The starting design is a 126-residue nanobody directed at general secretion pathway protein I from Yersinia aldovae, or possibly one domain of it.

Target sequence: MYVVNEQLIMVRNLDKKMICYWGADNILTEMKINGVRQSGEWLKGRESMANRQWYWQSKEAISHNEKIGIIIIEVREYEGDVPPCSSLMGYRVIDG

Starting nanobody: EVQLQASGGGLVQAGGSLRLSCAASGRTSNPLNMAWFRQAPGKEREFVTAINRLRNRISYTDSVKGRFTISRDNAKNTVYLEMNSLKPEDTAVYYCATPKEYFRDEVGNEEAYDYWGQGTQVTVSS

Predicted complex (target, then binder):
């Protein structure tokens, strides 16, 4: 009984981390594939994953030479969590 | 902080076509969710169509499928509703709307939308 409870806790924690990572990676990928441009302010959203509400935010900063966009994605289980459950950084080429 | 301006309404004969525009302005990110709703006199406001730019996904209510097309001009931050084969029952004030925060689902739920345009009248005569 005790060993089973520890296995359930481990599976639950792994599931949480995986959900957060997949959420962040999916948002980043969709932004790059669908050409979604952002201002320098945080874009906020909600996502329902695994029957729970998750909170994400994304920010894009343009490099000094305006050729590279740096995209940061954060996913949180609860709004305001510090640190976020996952944080992912991506890059895209900004082309005319 | 997002301001929406719907335009392009007018009077048209049944079977005709009309193109509505919804321009978004203000200091905000490009809206990822945009929807059209309509309200006929004496009726509740109803969902017509929505676009989700993050997922590249479009939804239509059944009564307009095949006749209406939603599209977006990325350069102008404007969403269009092209209405073809118009019927008298399409007569309504058409509103565009966007939420404060992105959502993946609930596109037909008008309570999910925070910013609304003032509307544009579409009148279809028989």
């Amino acid at each position: 009984m005790y060993v089973v409870n520890e296995q359930l806790i481990m599976v639950r924690n792994l599931d949480k981390k995986m959900i957060c990572y997949w959420g962040a990676d999916n948002i980043l990928t969709e932004m790059k594939i669908n050409g979604v441009r952002q201002s320098g302010e945080w874009l906020k959203g909600r996502e329902s994953m695994a029957n729970r509400q998750w909170y994400w935010q994304s920010k894009e900063a343009i490099s000094h030479n305006e050729k590279i966009g740096i995209i940061i994605i954060e996913v949180r289980e609860y709004e305001g969590d510090v640190p976020p459950c996952s944080s992912l950084m991506g890059y895209r080429v900004i082309d005319g | 902080e997002v301001q929406l301006q719907a335009s392009g309404g007018g009077l048209v004969q049944a079977g005709g076509s009309l193109r509505l525009s919804c321009a978004a302005s203000g200091r905000t990110s490009n809206p990822l969710n945009m929807a059209w709703f309509r309200q006929a006199p004496g009726k509740e406001r109803e969902f017509v169509t929505a676009i989700n730019r993050l997922r590249n996904r479009i939804s239509y209510t059944d009564s307009v499928k095949g006749r209406f097309t939603i599209s977006r001009d990325n350069a102008k931050n404007t969403v269009y509703l092209e209405m073809n084969s118009l019927k008298p029952e399409d007569t309504a004030v058409y509103y565009c709307a966007t939420p404060k925060e992105y959502f993946r689902d609930e596109v037909g739920n008008e309570e999910a939308y925070d910013y609304w345009g003032q509307g544009t009248q579409v009148t279809v005569s028989s």

Numbering is sequential along each chain, not by an antibody scheme. Every structure and outcome here comes from prediction, and none from experiment.

The nanobody's CDR3 lies along a target strand. Its Tyr102 forms backbone-to-backbone hydrogen bonds with target Lys44 and Arg46 and rests against Gly45 and Trp56. Nearby, binder Arg104 forms a salt bridge with target Glu47, and binder Glu101 leans on target Lys44, close to the like-charged Glu79. In CDR2, Leu54 meets target Trp56 and the helix residues Glu30 and Met31, while its backbone hydrogen-bonds to Asn34. In CDR1, Leu32 covers target Val36 and Leu43.

## Round 1

Together, p.Arg55Ser and p.Pro99Ala are predicted to strengthen binding, and both are kept. Position 55 in CDR2 only grazes target Glu30 and Asn34 with either residue, and position 99 in CDR3 has no steady contact. Binder Arg53, however, gains hydrogen bonds to the backbone of target Asn34 and Gly35, and packs against Val36 as binder Leu32 eases off it. The benefit may be indirect, through loop shape.

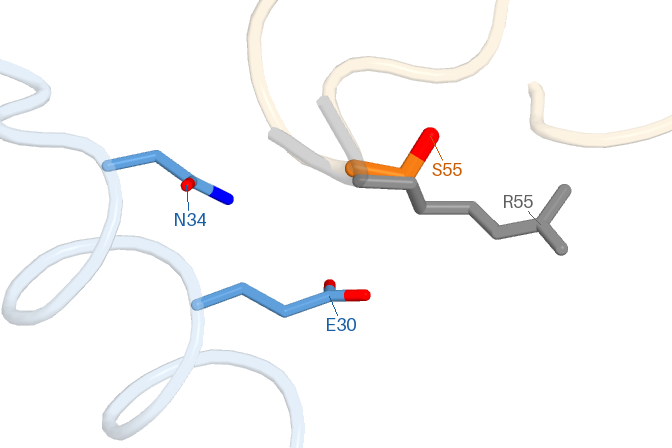
p.Arg55Ser near target Glu30 and Asn34, with the old side chain gray, the new one orange and target residues blue. These views use one predicted model apiece and draw its polar contacts as dashes; the text goes by what most predictions agree on, which may be fewer bonds.

## Round 2

With p.Asp105Ala, predicted binding is far weaker than for the best design so far. This CDR3 aspartate only brushes target Ser48, yet the alanine variant has no reliable placement. Contacts do not explain this; the aspartate may help shape its own loop.

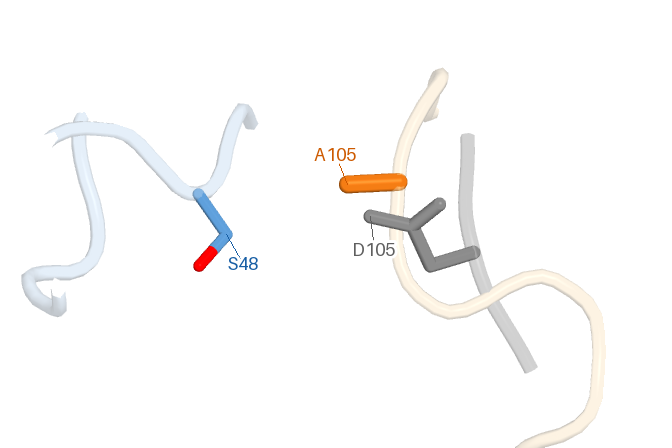
p.Asp105Ala beside target Ser48.

## Round 3

The pair p.Asn56His and p.Asp105Asn is far inferior by the score. Asn56 in CDR2 ordinarily packs against target Asn34 and hydrogen-bonds to it, but this variant cannot be positioned with confidence. Both replacements of Asp105 remove its charge, which may matter, although the histidine clouds that reading.

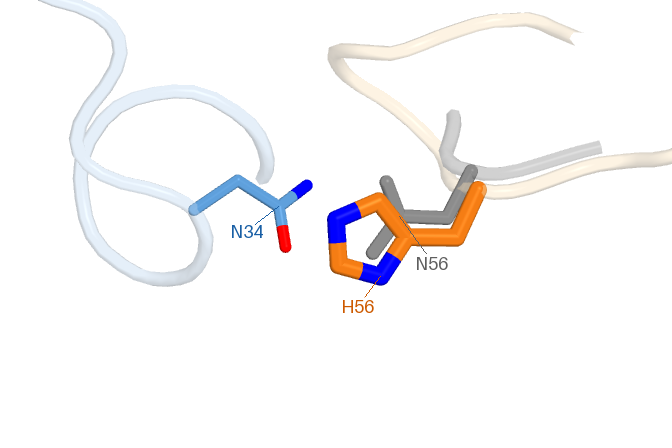
p.Asn56His beside target Asn34.

## Round 4

Combining p.Leu54Asn and p.Arg104Asn is predicted to diminish binding sharply, and no dependable pose emerges. Binder Leu54 offers a nonpolar surface to target Met31 and Trp56, while Arg104 now bridges to both target Glu30 and Glu47. Short, neutral asparagine suits neither job, so either mutation could be responsible.

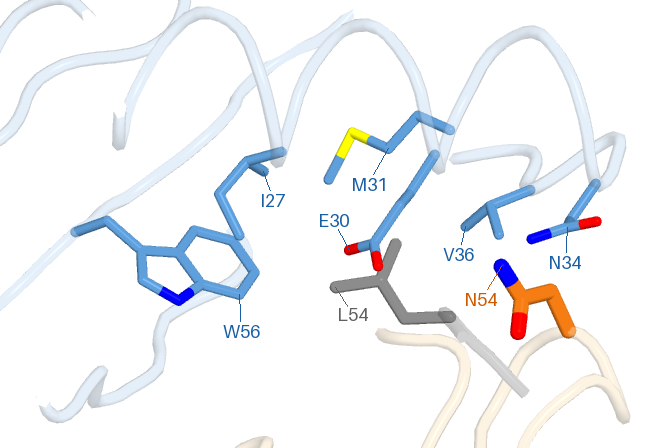
p.Leu54Asn, laid onto the earlier design's pose, near target Glu30, Met31, Asn34 and Trp56.

## Round 5

On its own, p.Leu32Val makes predicted binding much weaker. Binder Leu32 only lightly touches target Val36, Leu43 and Trp56, yet with valine the placement becomes uncertain. The shorter, beta-branched side chain may fall short of this hydrophobic patch or disturb CDR1.

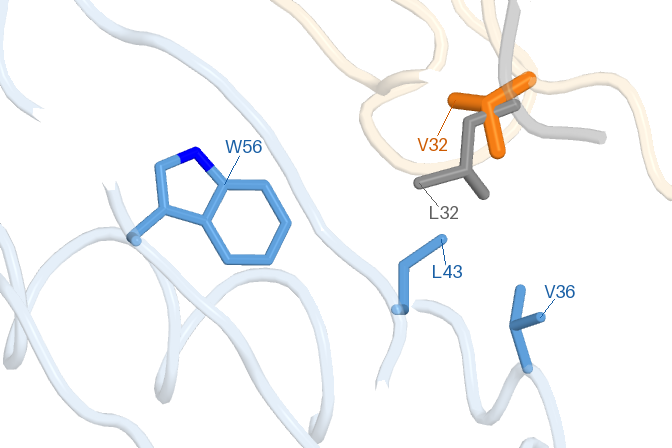
p.Leu32Val facing target Val36, Leu43 and Trp56.

## Round 6

A variant carrying p.Ser55Arg and p.Tyr102Ser is greatly inferior by the score and lacks a trustworthy pose. Serine cannot cover target Gly45 and Trp56 as the tyrosine ring does. Since the starting design docks with Arg55, the lost ring is the likelier cause, though it is not tested alone.

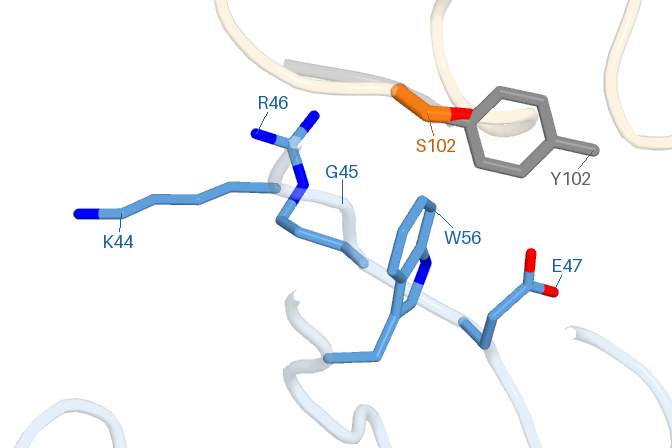
p.Tyr102Ser near target Lys44, Gly45, Arg46 and Trp56.

## Round 7

Introducing p.Ser29Lys with p.Tyr102Pro is predicted to weaken binding severely, leaving the pose unresolved. Proline lacks both the aromatic ring and the backbone NH, so it should pair poorly with target Lys44 and Arg46. The lysine replaces a CDR1 serine that skims target Ser39, and its share is unknown.

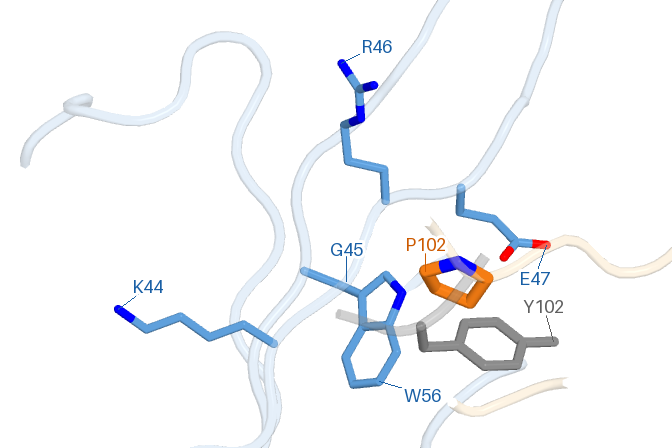
p.Tyr102Pro along the target strand from Lys44 to Glu47, with Trp56.

## Round 8

The single mutation p.Glu101Val is inferior by the score. Valine keeps the contact with target Lys44, adds Gly45 and removes the charge clash with Glu79. But binder Arg53 loses its hydrogen bonds, and binder Asn56 its packing against target Asn34. Glutamate may be useful because target Lys44 and Arg46 are positive.

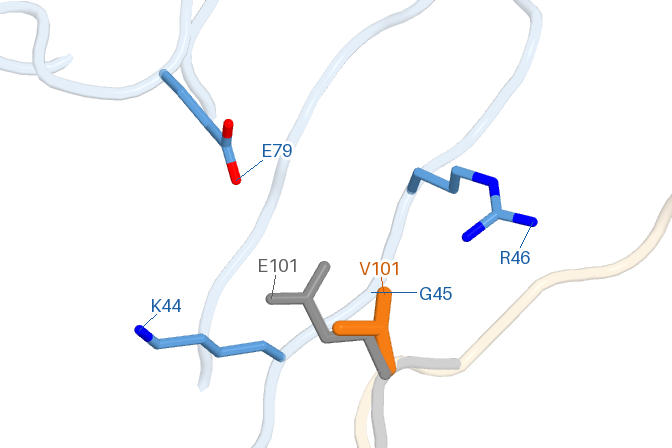
p.Glu101Val among target Lys44, Gly45, Arg46 and Glu79.

## Round 9

With p.Arg53His and p.Tyr102Leu, predicted binding is much weaker. Binder His53 loses the bonds to target Asn34 and Gly35 and hardly reaches Val36. Binder Leu102 keeps the strand pairing and Trp56 contact, trading Gly45 for Leu43. Binder Glu101 gains a salt bridge to target Arg46, while binder Asn56 packs less against Asn34. Strand pairing alone is apparently not enough.

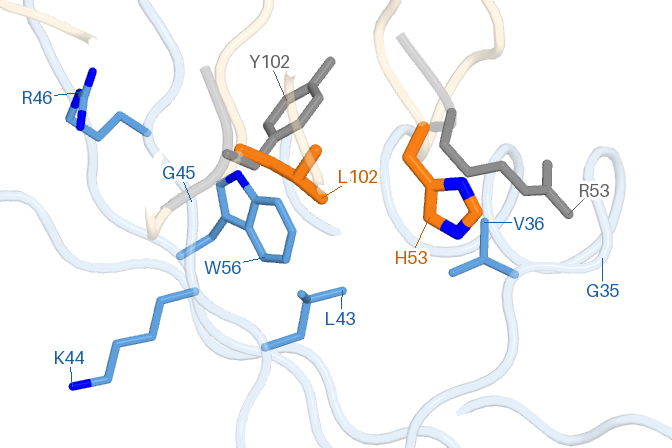
p.Arg53His and p.Tyr102Leu near target Gly35, Val36, Leu43, Lys44, Arg46 and Trp56.

## Round 10

Pairing p.Asn56His with p.Tyr102Phe is predicted to diminish binding. Binder His56 meets target Asn34 much as asparagine does. Binder Phe102 keeps the strand bonds and target Trp56 but lets go of Gly45, and binder Arg53 loses its hydrogen bonds. This round alone cannot separate the two mutations.

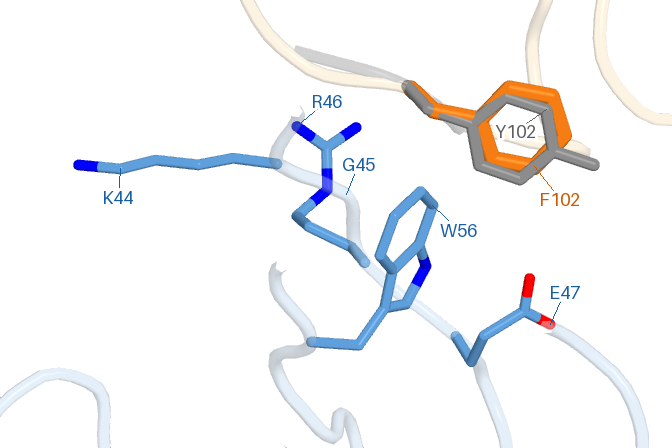
p.Tyr102Phe beside target Lys44, Gly45, Arg46 and Trp56.

## Round 11

The combination of p.Arg53Tyr and p.Leu54Lys is far inferior by the score, and the nanobody shifts. Binder Tyr53 keeps target Val36 but loses the hydrogen bonds. Binder Lys54 leaves target Glu30, Met31 and Trp56 to touch Asn34 and bond to the Ile33 backbone. New polar links, from binder Arg57 and Tyr102 to target Glu30 and from binder Glu101 to target Arg46, do not compensate, perhaps because the leucine's hydrophobic packing is gone.

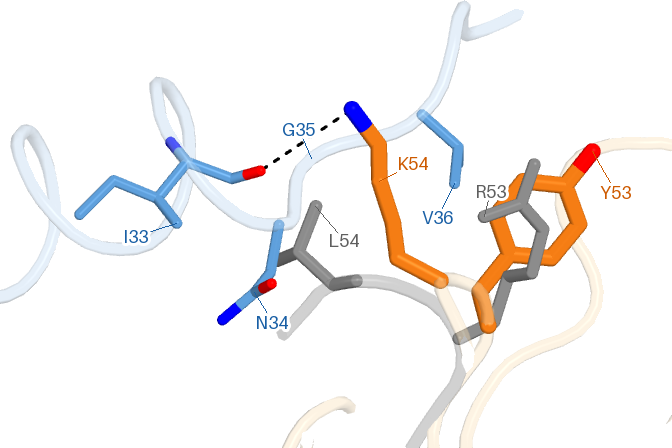
p.Arg53Tyr and p.Leu54Lys near target Ile33, Asn34, Gly35 and Val36, with the old binder laid onto the new pose.

## Round 12

Together, p.Arg53Ser and p.Ser55Leu are predicted to weaken binding greatly, with no convincing placement. Serine lacks arginine's reach toward the backbone of target Asn34 and Gly35, while leucine puts a greasy group near polar Glu30 and Asn34. Either could contribute.

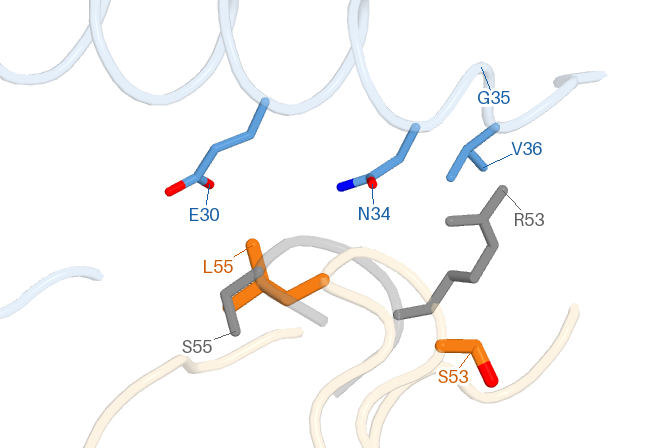
p.Arg53Ser and p.Ser55Leu near target Glu30, Asn34, Gly35 and Val36.

## Round 13

Alone, p.Tyr102Phe is predicted to boost binding, and it is carried forward. Without the hydroxyl, the ring still rests on target Trp56 and the backbone still pairs with Lys44 and Arg46. The Gly45 contact fades, as do the firm contacts of binder Arg53, so the contacts do not explain the gain. The result does point to p.Asn56His as the liability in round 10.

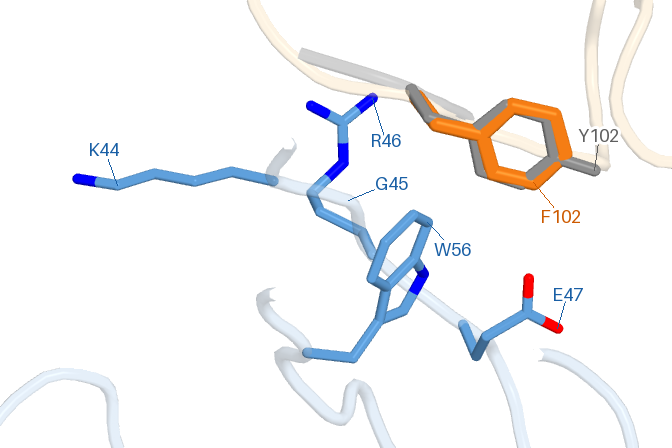
p.Tyr102Phe with target Lys44, Gly45, Arg46 and Trp56.

## Round 14

With p.Phe102Lys and p.Phe103Gly, predicted binding is far weaker than for the best design so far, and the pose is uncertain. Lysine removes the ring from target Trp56 and brings positive charge near Lys44 and Arg46. Binder Phe103 only grazes target Arg46, but glycine there may loosen CDR3.

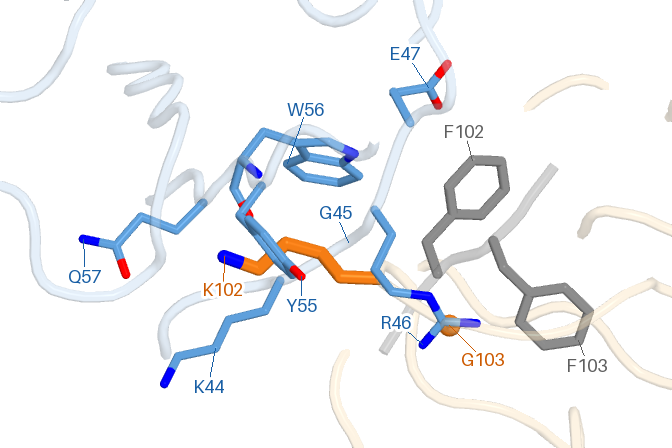
p.Phe102Lys and p.Phe103Gly, laid onto the earlier design's pose, near target Lys44, Arg46 and Trp56.

## Round 15

The CDR1 mutations p.Ser29Asn and p.Asn30Ile are superior by the score, and both are retained. Binder Ser29 has no steady contact by now, whereas Asn29 hydrogen-bonds to target Ser39 and to the backbone of Ser39 and Glu41, and packs against Leu43. Binder Ile30 gives up a bond to the target Arg37 backbone and brushes Leu43. At target Glu41, packing by binder Thr28 replaces a salt bridge from binder Arg27. The amide seems well matched to this loop, though neither mutation is isolated.

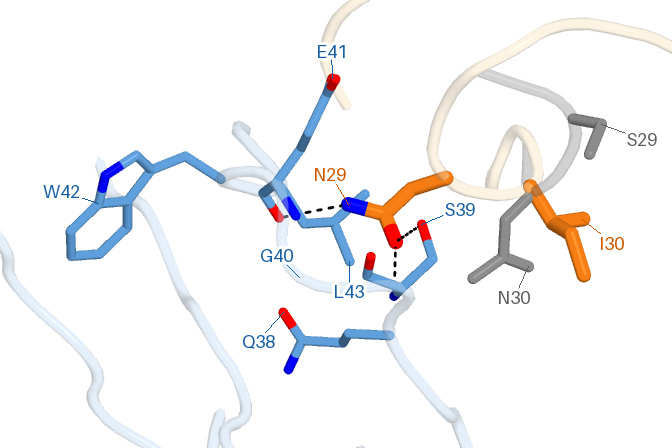
p.Ser29Asn and p.Asn30Ile near target Ser39, Glu41 and Leu43, with the old binder laid onto the new pose.

## Round 16

Adding p.Arg53Asn and p.Phe102Tyr leaves predicted binding essentially unchanged, and they are not adopted. Binder Arg53 now only skims target Asn34 through Arg37, and asparagine skims just Val36. Binder Tyr102 matches the contacts of phenylalanine, and binder Asn56 regains packing against target Asn34. Both changes seem tolerated here, unless their effects cancel.

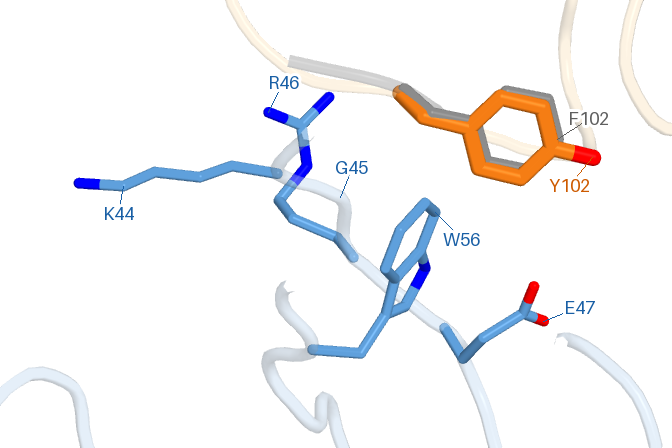
p.Phe102Tyr beside target Lys44, Arg46 and Trp56.

## Round 17

The pair p.Asn29His and p.Leu54Lys is predicted to diminish binding steeply and yields no credible pose. Histidine may not reproduce the bonds from binder Asn29 to target Ser39 and Glu41. Lysine again puts a charge where leucine lies against target Met31 and Glu30.

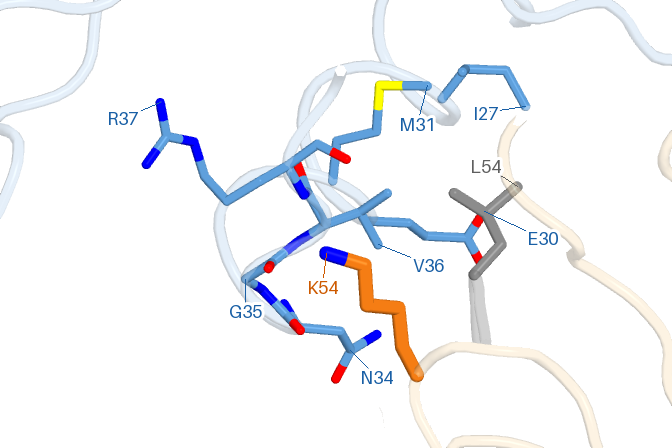
p.Leu54Lys, laid onto the earlier design's pose, near target Glu30, Met31 and Asn34.

## The resulting design

The best design overall comes from round 15 and carries p.Ser29Asn, p.Asn30Ile, p.Arg55Ser, p.Pro99Ala and p.Tyr102Phe. Its predicted binding is far stronger than at the start, with moderate confidence in the interface.

Final nanobody: EVQLQASGGGLVQAGGSLRLSCAASGRTNIPLNMAWFRQAPGKEREFVTAINRLSNRISYTDSVKGRFTISRDNAKNTVYLEMNSLKPEDTAVYYCATAKEFFRDEVGNEEAYDYWGQGTQVTVSS

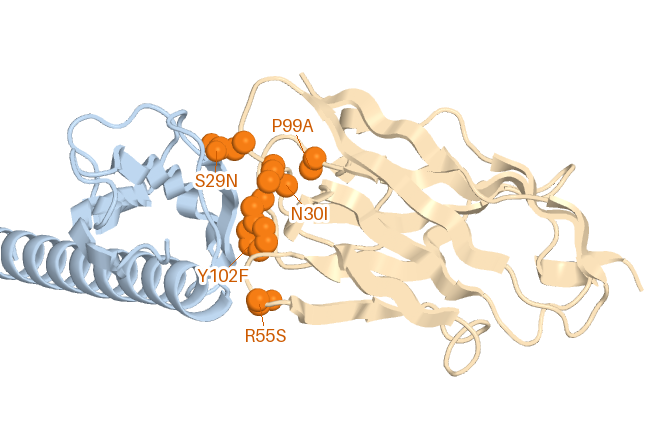
The whole final complex, with the target pale blue, the binder pale orange and side chains that differ from the start as orange spheres.

## What this target wants

The predictions favor an aromatic residue at binder position 102, phenylalanine or tyrosine, resting on target Trp56 while its backbone pairs with Lys44 and Arg46. Around it they favor Glu101 against target Lys44, and Arg104 bridging target Glu30 and Glu47. On the target helix, they favor hydrophobic binder Leu54 against Met31 and the small amide of Asn56 bonding to Asn34. In CDR1 they favor Leu32 on target Leu43 and Trp56, and Asn29, introduced with Ile30, bonding to the target loop at Ser39 and Glu41.

They argue against shortening binder Leu32, replacing Asp105 or Glu101 with a neutral residue, and placing histidine at 56. Nonaromatic residues at 102 and polar ones at 54 also fare badly, though always alongside a second mutation. Binder Arg53's hydrogen bonds appear dispensable, while lightly touching residues such as Asp105 can matter greatly, so visible contacts are only a partial guide to what the predictions favor.